A lysine stands on one of the target's helices, its long hydrocarbon stem and charged tip next to a patch of alanine, valine and leucine. That mix of charge and grease is the site we are looking at, on a core-binding (CB) domain-containing protein from Thaumarchaeota archaeon RBG_16_49_8.

Here is the target: MEKSVSDFESVQKWKEHLAPRVSHMAVENYLWALGVFCNWAKKNPDELILEMVKSASSEDFKTSSSSRIMAYQLQDRSTTKRSKALIVKALASFYENNRVTIGD

And here is the starting design, a 77-residue minibinder that meets it with two helices: SSDSEFERLVRAADLFKEFKDELEDLRDELAEEGKDLSRVEKIMEEYLIRLLDAVLRGKSEEVLKEIYDEAVRAMRA

Structure prediction before any mutation:
């Protein structure tokens, strides 16, 4: 049985950050968006963070494979423009929170 | 601040969309000029991935602009 994204500590800290700043519905939408992307990338939230950290340290300035997957999926016509924008914003928010949480 | 954070996220997503639209317009312009569409689209696609990756990493608008400018130069080459 696969863990929900909400079971991850990184996601719980992200929820704690969002809760006093946005509506409950916005938090739920962000969590949904993270779940959609994790399914696209076939990675859990910890794997997404690790990948981004590893690729950021490369002198070759390589993009993460998750960013490539997101770019391909954003071309998918079955996903609405509103949902695409939400997913981009949610993932950028998630990654930023983890950069701040993990290390200065 | 939380207001500044979400405003920046909105601006970054909007800028990505704007740059994407501009690169697509450029691709169409180059195709009308008889350029190799397969080559131009491949280059555009790689730069769109780089732009999106920069958004997800929280790079500044200046960095996004630099990637965009490089994309334009590469597509026109």
């Amino acid at each position: 049985m696969e863990k929900s994204v909400s079971d991850f500590e990184s996601v719980q800290k992200w929820k704690e950050h969002l809760a006093p700043r946005v509506s409950h519905m916005a938090v739920e939408n962000y969590l949904w968006a993270l779940g959609v992307f994790c399914n696209w990338a076939k990675k859990n939230p910890d794997e997404l963070i690790l990948e981004m950290v590893k690729s950021a340290s490369s002198e070759d300035f390589k993009t993460s494979s998750s960013s490539r997957i997101m770019a391909y999926q954003l071309q998918d016509r079955s996903t609405t423009k509103r949902s695409k924008a939400l997913i981009v914003k949610a993932l950028a928010s998630f990654y930023e929170n983890n950069r701040v949480t993990i290390g200065d | 601040s939380s207001d500044s954070e979400f405003e920046r996220l909105v601006r970054a997503a909007d800028l990505f969309k704007e740059f994407k639209d501009e690169l697509e317009d450029l691709r169409d312009e180059l195709a009308e000029e008889g350029k190799d569409l397969s080559r131009v689209e491949k280059i555009m696609e790689e730069y769109l991935i780089r732009l999106l990756d920069a958004v997800l990493r929280g790079k500044s608008e200046e960095v996004l602009k630099e990637i965009y400018d490089e994309a334009v130069r590469a597509m026109r080459a």

Every structure and outcome here is computed, so better or worse binding means predicted interface quality, with no experiment behind it. Each step mutates the binder and compares the result with the incumbent, the best design so far.

We begin with E to R at position 5 and I to R at position 49. The glutamate hydrogen-bonds to target H17, close to the like charge of E96, and the isoleucine rests against target T63 and R68. This variant loses a great deal of predicted affinity and has no reliable bound structure. Putting an arginine beside target R68 may be the trouble, though the mutations cannot be separated.

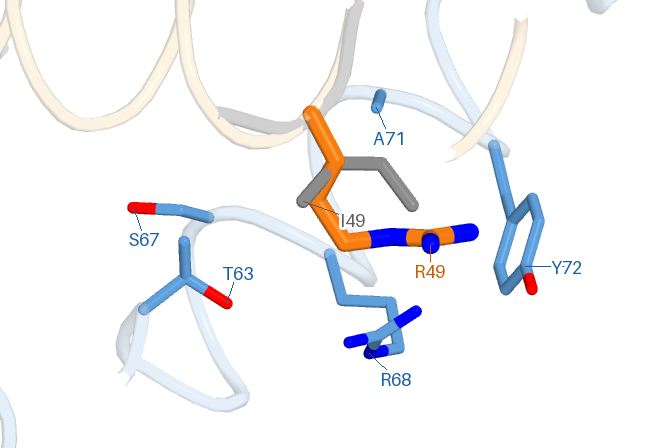
I to R at position 49, overlaid on the earlier pose near target T63 and R68, with the old side chain gray, the new one orange and target residues blue. Only one of the repeated predictions is pictured each time, with dashes for its possible hydrogen bonds; the description keeps to bonds found in a majority of the models.

Step two is E to F at position 45 and R to Y at position 57. The glutamate has no lasting partner, while the arginine packs on target M52 and A56 and hydrogen-bonds to S55 and the backbone of M52 and K62. Placed in the incumbent, these mutations shift predicted binding sharply for the worse. No convincing pose emerges, plausibly because tyrosine cannot reproduce arginine's fan of hydrogen bonds.

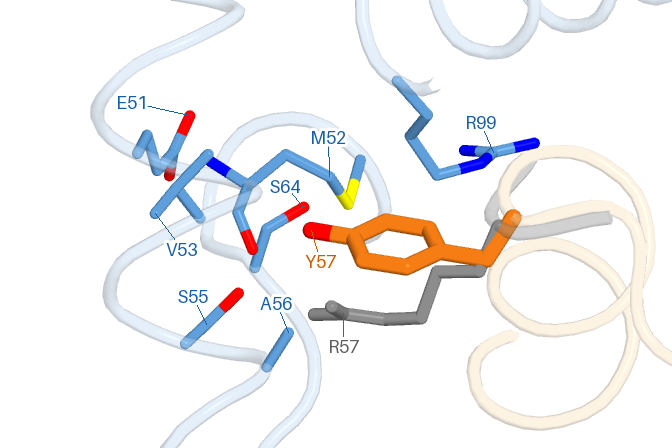
R to Y at position 57, overlaid on the earlier pose near target M52, S55 and A56.

Next come V to H at position 55, where valine grazes target V88 and A92, and R to V at position 57, the arginine we just met. Carrying both, the binder forms a far weaker modelled interaction than the incumbent, with its placement uncertain. Valine offers neither arginine's reach nor its side-chain donors, and histidine may be too polar for that greasy patch.

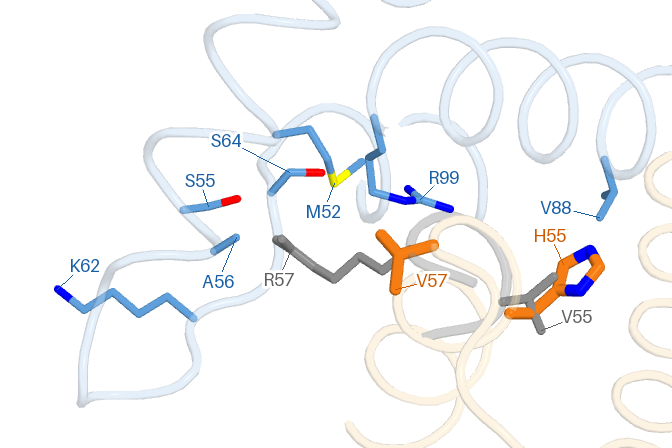
R to V at position 57 and V to H at position 55, overlaid on the earlier pose near target M52, S55 and V88.

Step four is V to D at position 10, where valine only brushes target K89, our opening lysine. The variant gains a great deal of predicted affinity and becomes the incumbent. The aspartate forms a salt bridge with K89. Since nothing else is mutated, the credit belongs here, probably because a marginal contact becomes a complementary pair of charges.

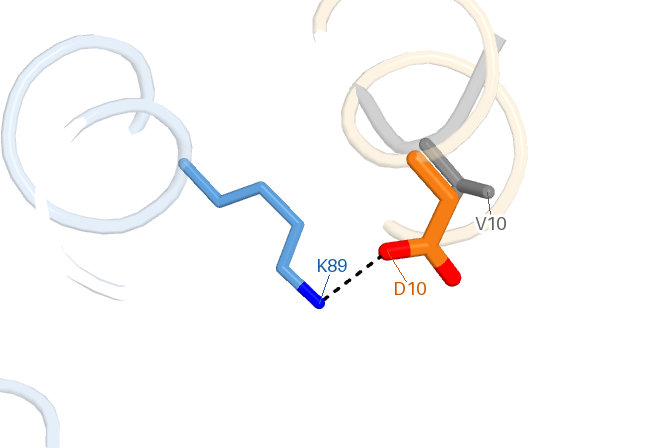
V to D at position 10, beside target K89.

Now take E to D at position 5 and R to M at position 8. The glutamate lies against target H17 and hydrogen-bonds to it, and the arginine makes a salt bridge with target E96. In the incumbent, this pair moves computed binding strongly in the unfavorable direction, leaving no trustworthy pose. Methionine cannot keep the salt bridge, which may leave the binder's acid at position 5 facing E96 uncompensated.

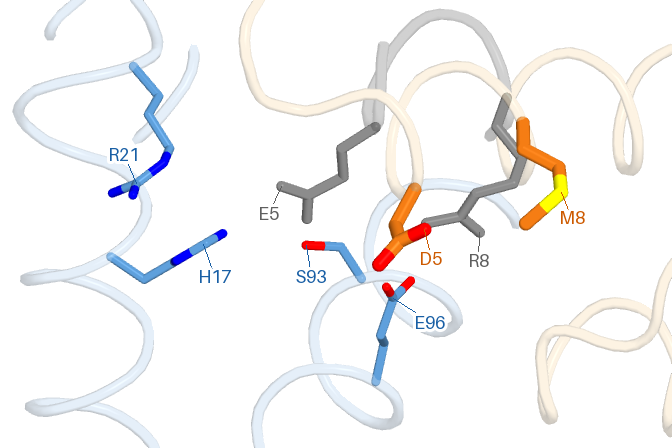
E to D at position 5 and R to M at position 8, overlaid on the earlier pose near target H17 and E96.

Step six combines R to Q at position 8, the partner of target E96, with F to I at position 16, which lightly touches target L74. The predicted interaction is much weaker than the incumbent's, and the binder finds no settled position. Losing the positive charge is the common thread with the previous step, although the smaller residue at 16 could also disturb the binder's own packing.

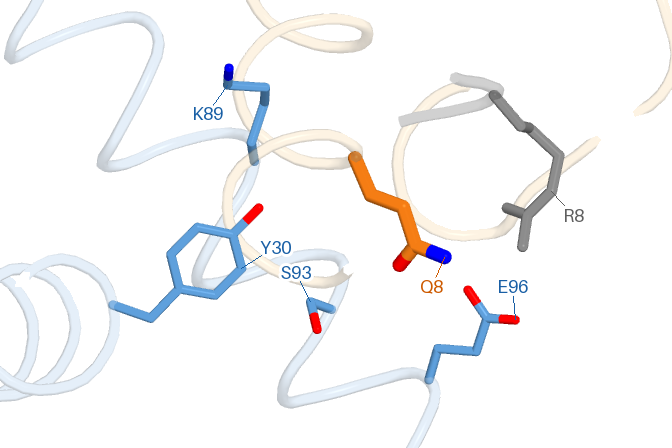
R to Q at position 8, overlaid on the earlier pose near target S93 and E96.

We turn to A to G at position 13 and L to V at position 56. The alanine sits on target K89, and the leucine nestles among target M52, M70, L91, A92 and Y95. Predicted affinity falls steeply, and the docking is unreliable. Both mutations remove carbon: valine probably underfills the hydrophobic pocket, and glycine tends to loosen a helix.

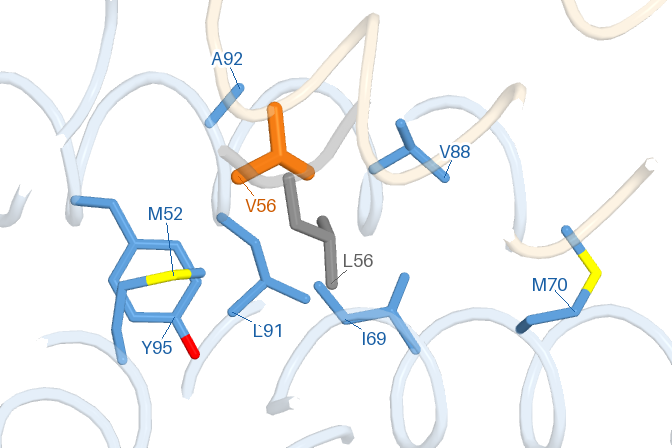
L to V at position 56, among target M52, M70, L91, A92 and Y95.

Step eight is L to F at position 52 and D to S at position 53. The leucine contacts target M70, A71, L74 and V88, while the aspartate touches target T63 and hydrogen-bonds to S67 and the backbone of S64. Together they push modelled binding far below the incumbent's, with no dependable pose. The ring may be too bulky, or the serine too short to keep those bonds.

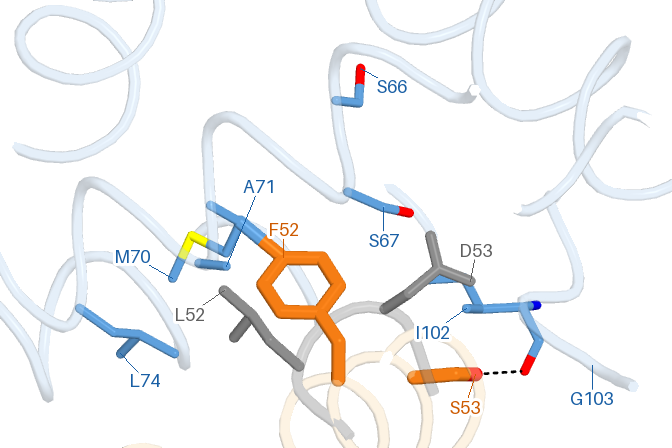
L to F at position 52 and D to S at position 53, near target S67, M70, A71 and L74.

Then we have A to E at position 13, against target K89, and G to A at position 58, a loop residue skimming target R99. With these, the expected interaction is far weaker, and no clear complex forms. An acid near a lysine sounds attractive, but glutamate may not fit where alanine packs, and the loop may need glycine's flexibility.

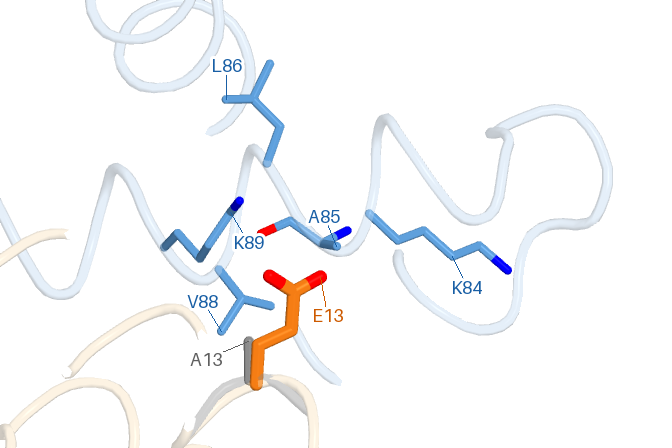
A to E at position 13, overlaid on the earlier pose near target A85, V88 and K89.

Step ten is L to I at position 9 and K to M at position 17. The leucine lies on target A92 and S93, and the lysine is near the like charge of target K81. The variant gains predicted affinity and takes over as the incumbent. Isoleucine keeps the old contacts and adds target K89 and E96, while methionine settles on target K84 and A85. Broader packing and relief of repulsion could both contribute.

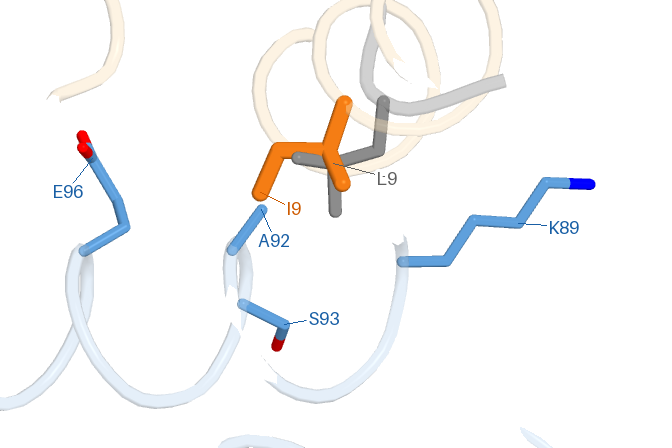
L to I at position 9, against target K89, A92, S93 and E96.

Next is E to S at position 5 alone, where glutamate hydrogen-bonds to target H17 and leans on E96. This mutation leaves computed binding about where it was, so the incumbent stays. Serine gives up the hydrogen bond and scarcely reaches E96. That bond seems dispensable here, or perhaps its loss is offset by removing an acid from beside another acid.

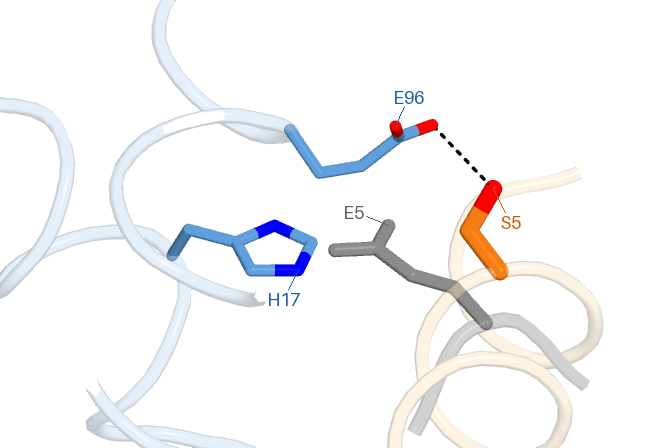
E to S at position 5, near target H17 and E96.

Step twelve pairs M to L at position 17, on target K84 and A85, with R to A at position 57, which engages target M52, S55, A56 and R99. The binder's predicted interaction is weaker than the incumbent's. Leucine keeps methionine's contacts, but alanine retains only a faint touch on R99, making the missing arginine the likelier cause.

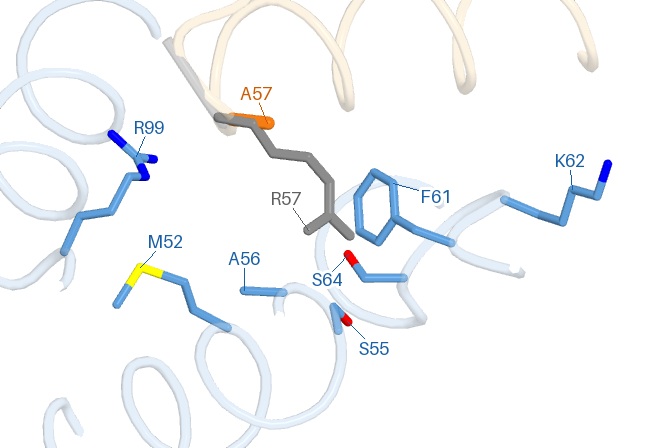
R to A at position 57, near target M52, S55, A56 and R99.

Consider now L to Y at position 52, which packs on target M70, A71 and V88, and R to L at position 57, with its bonds to target M52 and S55. This variant loses much of its predicted affinity. Tyrosine touches target S67 and M70 but misses A71 and V88, and leucine lies on target F61 without arginine's hydrogen bonds. Binder D53 and L56 also shed contacts, suggesting that this stretch of helix sits less well.

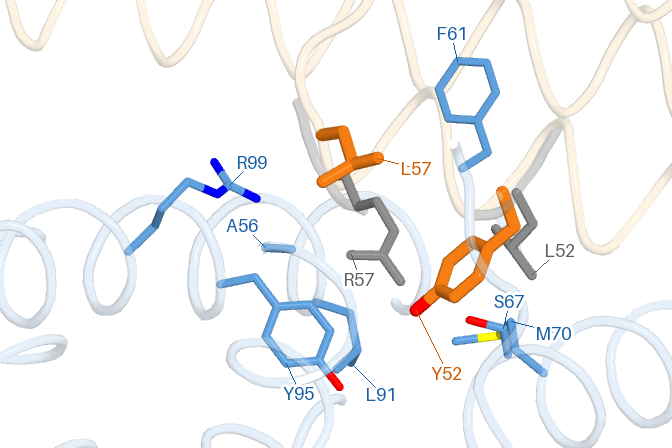
L to Y at position 52 and R to L at position 57, near target F61, S67 and M70.

Step fourteen is D to K at position 10, which rests against target K89, and G to D at position 58, at the edge of target R99. These shift modelled binding heavily for the worse. The new lysine has no stable contact, and the new aspartate lands near target E96. Each mutation puts a charge where the target has the same one, so repulsion is a reasonable explanation.

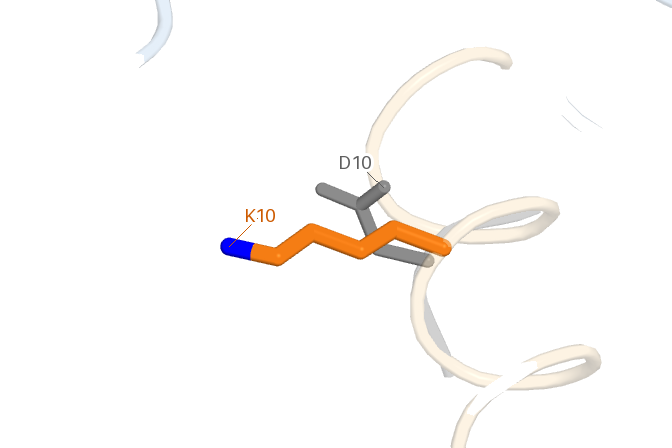
D to K at position 10, with the old binder overlaid on the new pose and no target residue close enough to draw.

Now comes K to I at position 20, where the lysine is close to target K84. Carrying it, the binder roughly matches the incumbent in predicted strength, and the mutation is not kept. Isoleucine removes the like-charge pairing but finds no steady partner. Perhaps the flexible lysine costs little at this edge.

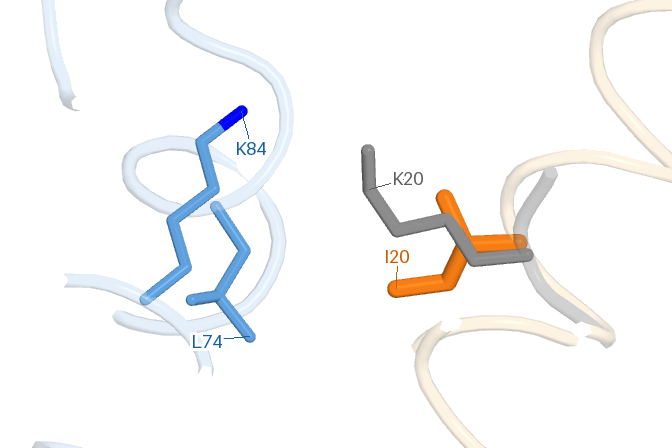
K to I at position 20, near target L74 and K84.

Step sixteen is I to T at position 49, on target T63, S67 and R68, and D to R at position 53, hydrogen-bonded to target S64 and S67. The variant keeps about the same predicted affinity, and the incumbent stands. Threonine still touches S67 and R68, while arginine hydrogen-bonds to the side chain and backbone of target S55 instead. One set of polar contacts apparently substitutes for another.

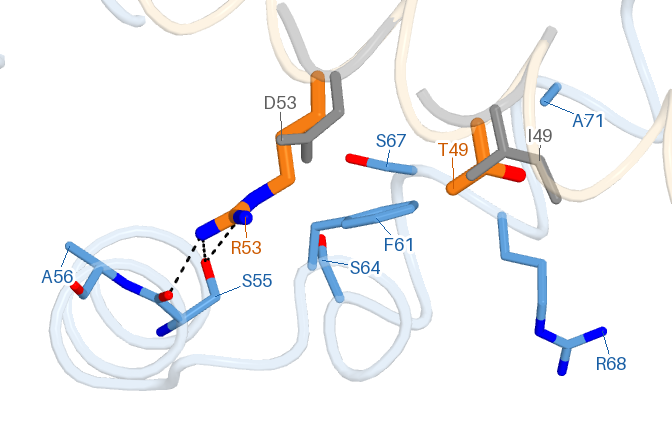
D to R at position 53 and I to T at position 49, near target S55, S64, S67 and R68.

We move to A to T at position 13, on target V88 and K89, and L to I at position 52, on target M70, A71 and V88. Placed in the incumbent, they shift predicted binding favorably, and both are kept. Threonine adds target A85, and isoleucine trades A71 for target S67 and L74. Compact, branched side chains may fill these spaces better, though we cannot apportion the credit.

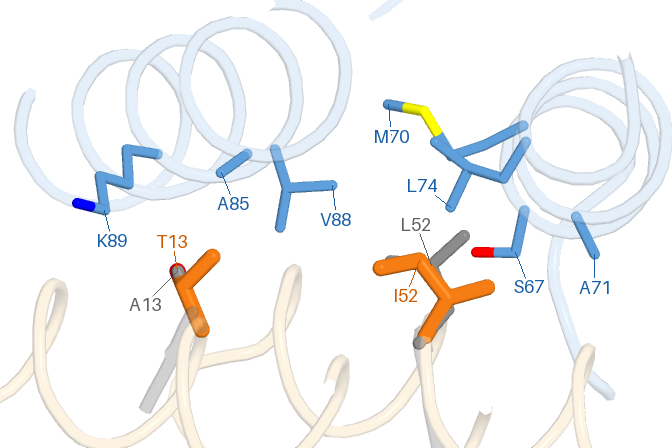
L to I at position 52 and A to T at position 13, against target S67, M70, L74, A85, V88 and K89.

That design is the overall best, with a confidently modelled interface and far better predicted binding than the start. It carries I9, D10, T13, M17 and I52, and here is its sequence: SSDSEFERIDRATDLFMEFKDELEDLRDELAEEGKDLSRVEKIMEEYLIRLIDAVLRGKSEEVLKEIYDEAVRAMRA

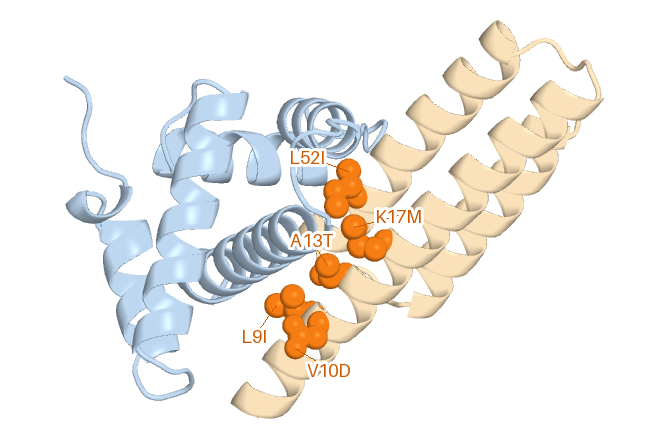
The whole final complex, with the target pale blue, the binder pale orange and side chains that differ from the start as orange spheres.

So what does this target want? On the binder's first helix, the predictions most clearly favor aspartate at position 10, paired with target K89. Around it they favor isoleucine at 9 and threonine at 13 for close packing, arginine at 8 for target E96, and an uncharged residue such as methionine at 17, by target K81 and K84. Positions 5 and 20 have some freedom.

On the second helix, they favor isoleucine at 52 against target M70, L74 and V88, leucine at 56 against target L91, A92 and Y95, and arginine at 57 for hydrogen bonds around target S55. Position 53 seems to suit a polar side chain that reaches a target serine.

The predictions disfavor aromatic rings at 52, a smaller residue at 56, replacing either of those arginines, and introducing like charges near target R68, K89 or E96. Those warnings all come from paired mutations, so they are less certain than the case for aspartate at 10.